Researcher: A phenylalanine sits amid a hydrophobic patch on our target, a secreted protein from Nocardiaceae, and a 67-residue minibinder is modelled against it.

The target is: MKRTISYLAATALFGAGLAVAAAPAQADPGPCQLGWSNVEPRSCAQNSFNLAPVFALGNGACVGMFSVGGTAFDGPLYQYSEAPGAAHAVVVRVIPGFSPIGTWGPQLLACDATAVVDWHNVDTGQRGSVSRFVPGWQRLGPTTIVADTGPGRVQLTVRTDGPSIPANAEVFVP

The starting binder is: DEVERRAKKLLKMLKKLVKKLKKAVKNGEDPSYLQPEAFYVFSQMEKILKENPEYHEFFKEAIKRMQ

Predicted structure:
Amino acid sequence: MKRTISYLAATALFGAGLAVAAAPAQADPGPCQLGWSNVEPRSCAQNSFNLAPVFALGNGACVGMFSVGGTAFDGPLYQYSEAPGAAHAVVVRVIPGFSPIGTWGPQLLACDATAVVDWHNVDTGQRGSVSRFVPGWQRLGPTTIVADTGPGRVQLTVRTDGPSIPANAEVFVP
Amino acid sequence: DEVERRAKKLLKMLKKLVKKLKKAVKNGEDPSYLQPEAFYVFSQMEKILKENPEYHEFFKEAIKRMQ
């Protein structure tokens, strides 16, 4: 009859038990850059886009247009990027001023304004809004706004926090 | 003069555009239908500014008074 060694082991069972065999996590591909690269860091998976210019009432008694473009990317962006560490996101670049007649006309009057990026990831259902102050006339580069959207099809609206004609796009975030 | 007349006409159009934009936003309406007029007005203002750079201050001061 008998038995059973199965009763032995309380301590050993506790000690042995409980490593769940997880599948290995898929390794991230490491930091990337938005530019072209044959060397480190790798080029991100990315989709660049331009939007219609945003007509807006700026701060104070100001009327202006803002040039808007951006890039959707997998990331994480490397440490010397516009947004170090951002992943599965969109960087929106806003420049005060716009030349409606092309590259050879003077820029129109630029305004200070707060730009707002509203986003909707239609694959996840997540939504968000990110804003940043855009100084009017300046000689620095664009104002960068990062939307942490997650991967998927993302609908973007770029506007100001005041009266404006918004610009829209749908982009795929890798 | 002719440039001043053109500039004042564009500022009148811009003033109307600003009023329409404010109204649309106040009413919760999408102002996107105003985009062609906004583009036209700024295109014409840019043409004046290319030929007459001194009109930068003229437009800037007039726009300040629109609000």

Modeller: That is target F55, contacted by the binder's first and second helices. All structures and binding outcomes here are computed predictions, not measurements.

Researcher: Tell me what the binder mutation Q67F does to affinity for the target.

Modeller: It raises predicted affinity, making this design the running best. The binder's terminal glutamine meets target A61, while phenylalanine also reaches V63, probably covering this nonpolar surface better. Binder I63 gains target L109 too.

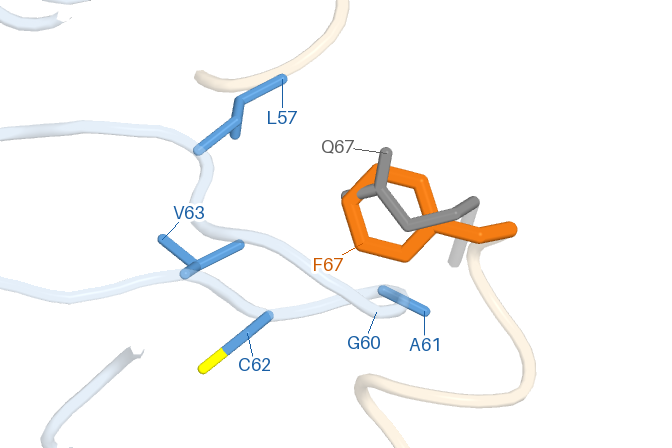
Q67F near target A61 and V63, with the old side chain gray, the new one orange and target residues blue. Each close-up shows one of several predicted models, with close polar atoms joined by dashes; only those that persist from model to model count as bonds in the text.

Researcher: What does K22R/F59I do to the strength of the complex?

Modeller: Nothing notable is predicted, so neither mutation is kept. In helix 1, arginine rests against target L57 as lysine does. In helix 3, either residue at 59 only grazes target L109.

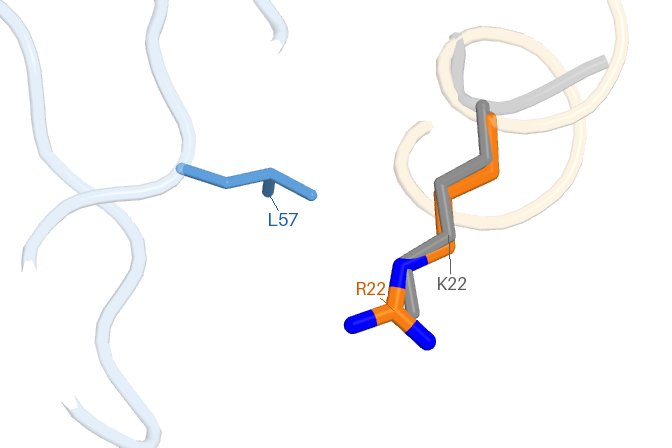
K22R beside target L57.

Researcher: So if I introduce F59L/F67R, does binding go down?

Modeller: Yes, predicted binding drops, and the running best stands. Binder L59 reaches target L108, but R67 loses target V63, keeping A61. A charge replacing the ring may suit that patch poorly, though neither mutation is isolated.

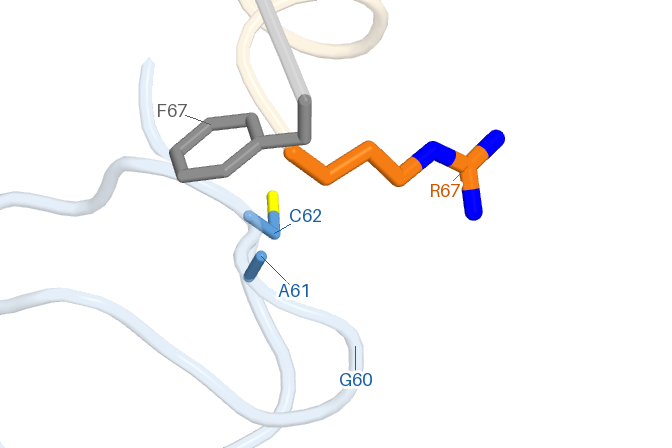
F67R near target G60, A61 and C62, with the old binder overlaid on the new pose.

Researcher: Tell me how F42M/E46D affects affinity.

Modeller: Predicted affinity rises, and both helix 2 mutations join the running best. Methionine keeps target F55, G64, M65 and L108 but loses V63. The shorter aspartate retains the hydrogen bond to target S99 and meets P100, giving up bonds to T103 and the I101 backbone. These contacts don't readily explain the gain.

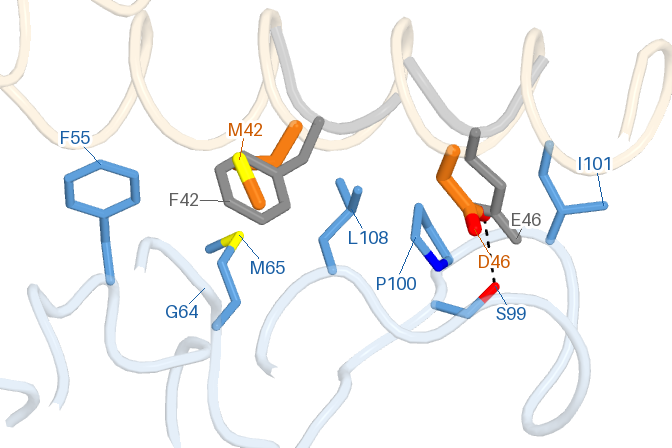
F42M/E46D among target F55, M65, S99, P100 and L108.

Researcher: What does P31R/K50G do to the strength of the complex?

Modeller: Its modelled strength hardly changes, so both are set aside. In the binder's loop, R31 keeps target P166 and trades I165 for a hydrogen bond to the S164 backbone. In helix 2, glycine loses lysine's bonds to target S99 and the W104 backbone. Gains and losses may cancel.

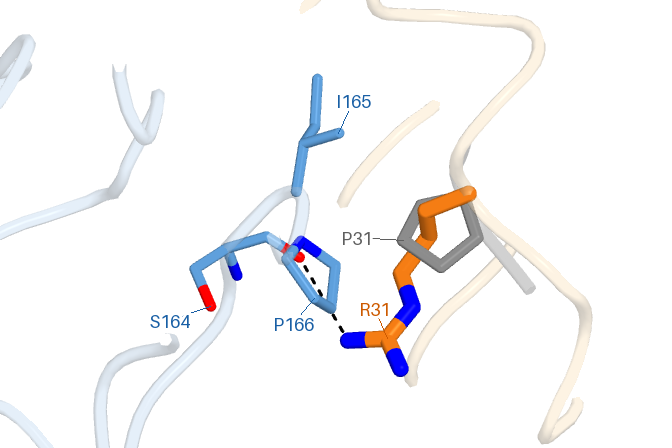
P31R beside target S164, I165 and P166.

Researcher: If I introduce Q35I/K50Y, does binding go down?

Modeller: Yes, it drops sharply in the prediction, and the pair is discarded. In helix 2, I35 settles against target I165, while Y50 loses lysine's hydrogen bonds and just brushes target P100. Binder I63 also loses target V63. The glycine design loses those bonds without a drop, so accommodating the ring, or I35, may be the problem.

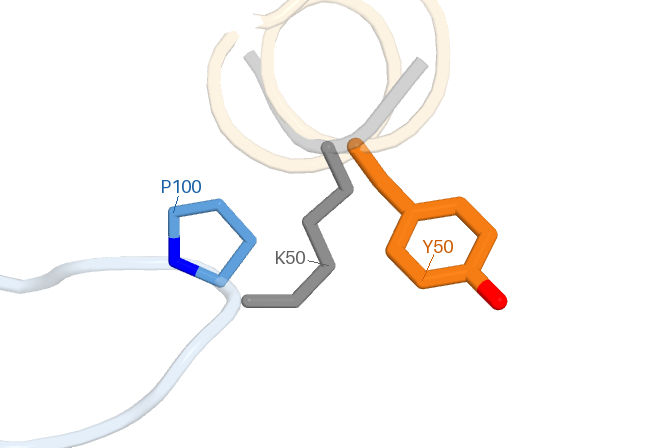
K50Y near target P100, with the old binder overlaid on the new pose.

Researcher: Tell me what K47A does to affinity.

Modeller: It leaves predicted affinity about the same, and K47 stays. This helix 2 lysine leans on target I101, whereas alanine makes no lasting contact, suggesting that interaction contributes little.

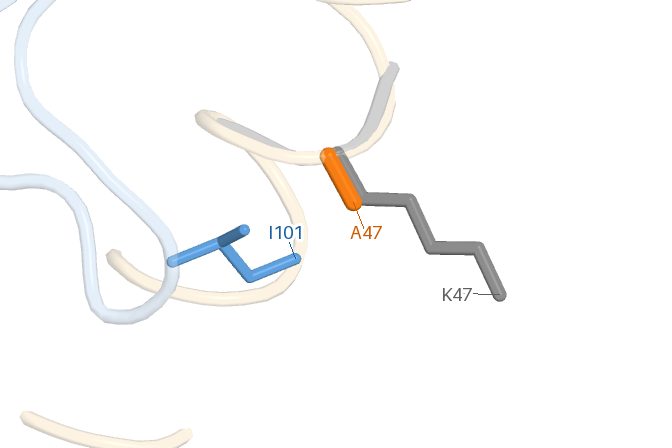
K47A beside target I101.

Researcher: What does L49M do to the strength of the complex?

Modeller: Nothing notable in the model, so L49 remains. Both side chains reach from helix 2 to target L108, which apparently accepts either hydrophobic shape.

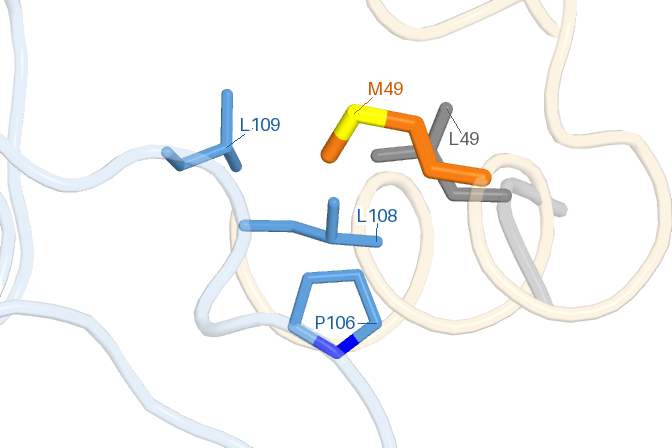
L49M near target P106, L108 and L109.

Researcher: So with H56R, does binding go down?

Modeller: No, it is predicted to hold steady, and the running best is unchanged. The helix 3 histidine contacts target P106 and hydrogen-bonds to the Q107 backbone. Arginine only skims Q107 and L108, so histidine's contacts seem dispensable.

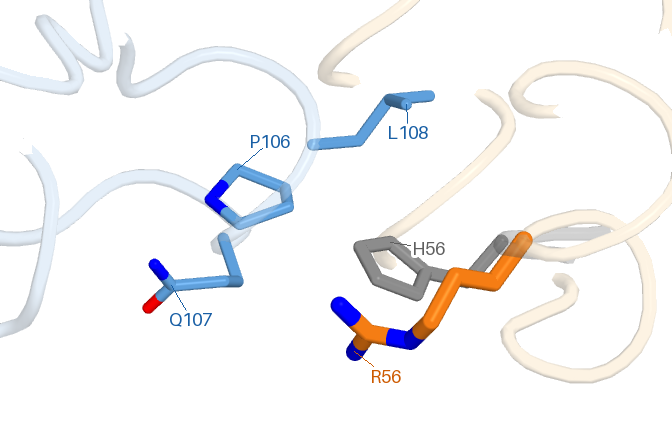
H56R beside target P106, Q107 and L108.

Researcher: Tell me what L21F/F67W does to affinity.

Modeller: It lowers predicted affinity greatly, and neither is kept. In helix 1, F21 retains leucine's partners and adds target I165, yet binder L14 loses target F55 and binder V18 loses target L57. Tryptophan at 67 keeps target A61 and adds G60, but leaves L57, C62 and V63. Either larger side chain may disturb the fit.

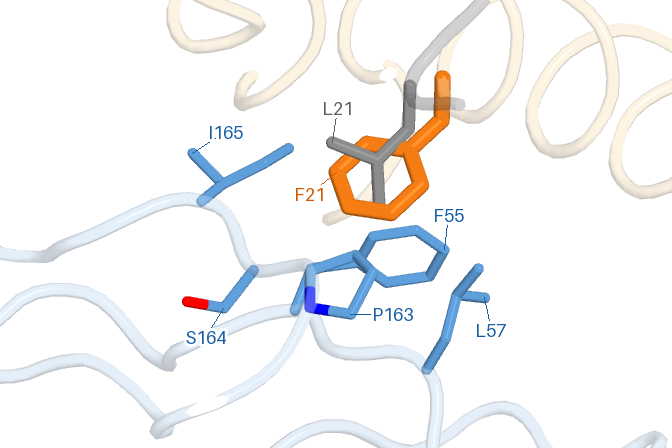
L21F among target F55, L57, P163, S164 and I165.

Researcher: How does P31L/F67I change the strength of the complex?

Modeller: It weakens the modelled complex, so the running best stands. Proline lies against target I165 and P166, whereas leucine scarcely reaches I165. Isoleucine at 67 keeps target A61 and C62 but loses L57 and V63. Reduced hydrophobic coverage at either spot could be responsible.

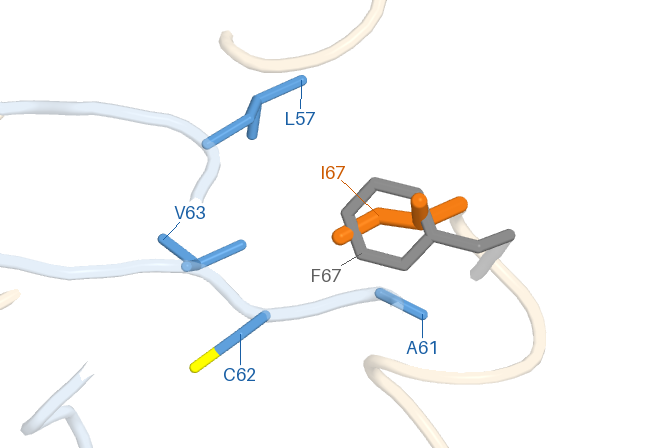
F67I near target L57, A61, C62 and V63.

Researcher: If I introduce M42L/K50I, does binding go down?

Modeller: No, computed binding holds steady, and neither is adopted. Leucine keeps target F55 and M65, exchanging G64 and L108 for P100 and L109. Isoleucine replaces lysine's hydrogen bonds with nonpolar contact to target I101, again suggesting those bonds are replaceable.

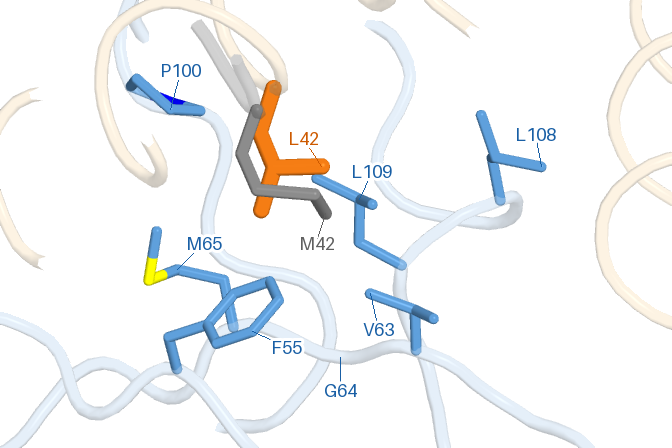
M42L among target F55, M65, P100, L108 and L109.

Researcher: Tell me what D46F/I63E does to affinity.

Modeller: It lowers the expected affinity, so both are dropped. Phenylalanine lies along target F98, S99 and P100 but cannot make aspartate's hydrogen bond to S99. In helix 3, glutamate leaves target V63 for L108 and L109, bonding to the L109 backbone. The cost may come from the lost polar partner or from placing a charge among leucines.

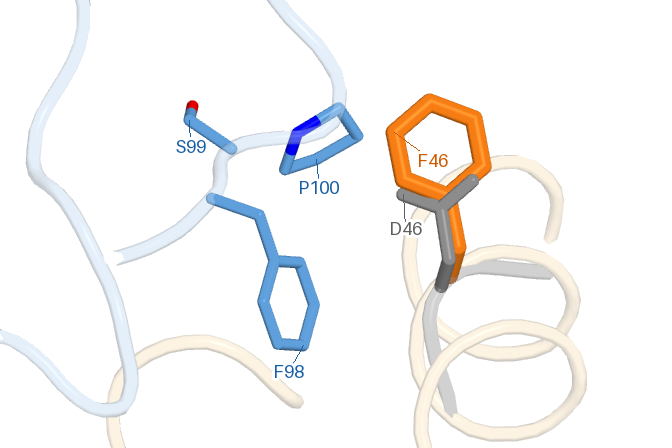
D46F near target F98, S99 and P100, with the old binder overlaid on the new pose.

Researcher: What does L34N/I63M do to the strength of the complex?

Modeller: It weakens the predicted complex greatly, and neither carries forward. Either residue at 34 in helix 2 has only glancing contact with target I165, while methionine keeps target V63 and adds L108. Elsewhere, binder L17 loses target F55 and binder M42 loses target L108. Contacts hardly explain so large a drop; asparagine's poorer helix-forming tendency might contribute.

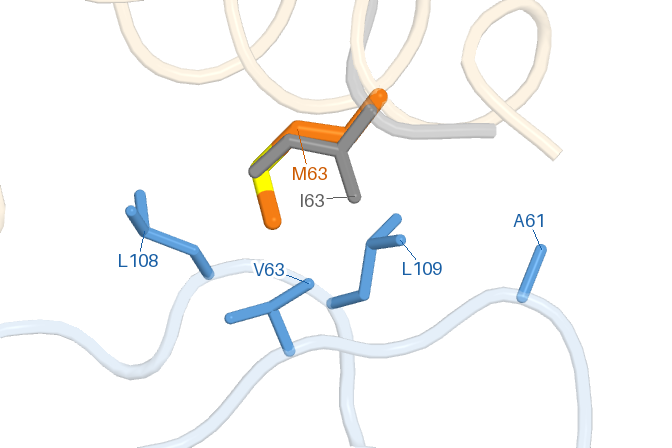
I63M near target A61, V63, L108 and L109.

Researcher: So if I introduce V18I/H56L, does binding go down?

Modeller: No, predicted binding goes up, and this becomes the running best. In helix 1, I18 meets target L57 as valine does. Leucine at 56 trades target P106 and the backbone hydrogen bond for a seat against W104, Q107 and L108. A nonpolar side chain plausibly suits that tryptophan and leucine, though either mutation could supply the gain.

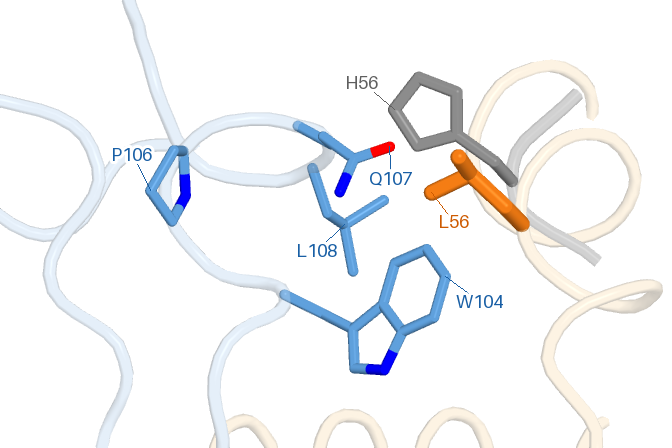
H56L among target W104, P106, Q107 and L108.

Researcher: Which design is best overall?

Modeller: The one carrying V18I/F42M/E46D/H56L/Q67F. It is predicted to bind far better than the start, with a confidently modelled interface.

Its sequence is: DEVERRAKKLLKMLKKLIKKLKKAVKNGEDPSYLQPEAFYVMSQMDKILKENPEYLEFFKEAIKRMF

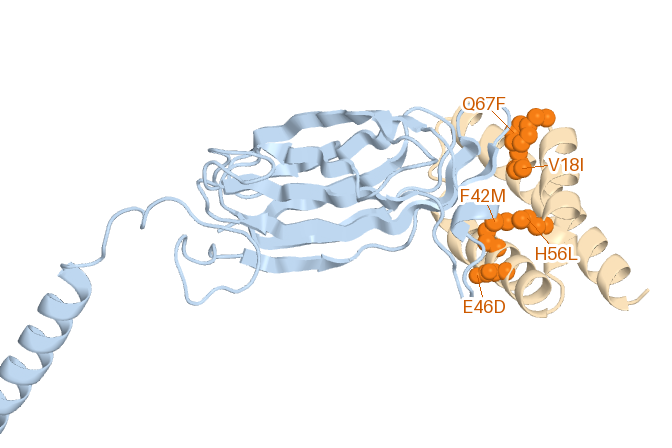
The whole final complex, with the target pale blue, the binder pale orange and side chains that differ from the start as orange spheres.

Researcher: What does this target want from a binder?

Modeller: The predictions favor broad hydrophobic coverage with well-matched sizes. Binder L14, L17, L21, A38 and M42 surround target F55, binder I18 meets target L57, and binder P31 meets target P166. Phenylalanine at binder 67, the only gain isolated by a single mutation, covers target L57, A61, C62 and V63, with binder I63 also on V63.

Along the target stretch from S99 to L108, they favor a short polar side chain at binder 46 and a nonpolar one at 56, although each arrives with another mutation. In the final model, binder D46 hydrogen-bonds to the target backbone from I101 through W104, and binder L56 lies against target W104 and L108. Binder positions 47 and 49 tolerate the substitutions tried.

The predictions disfavor designs with arginine, isoleucine or tryptophan at binder 67, aromatic rings at 21, 46 or 50, glutamate or methionine at 63, or asparagine at 34. Each of those warnings comes from paired mutations, so individual blame remains uncertain.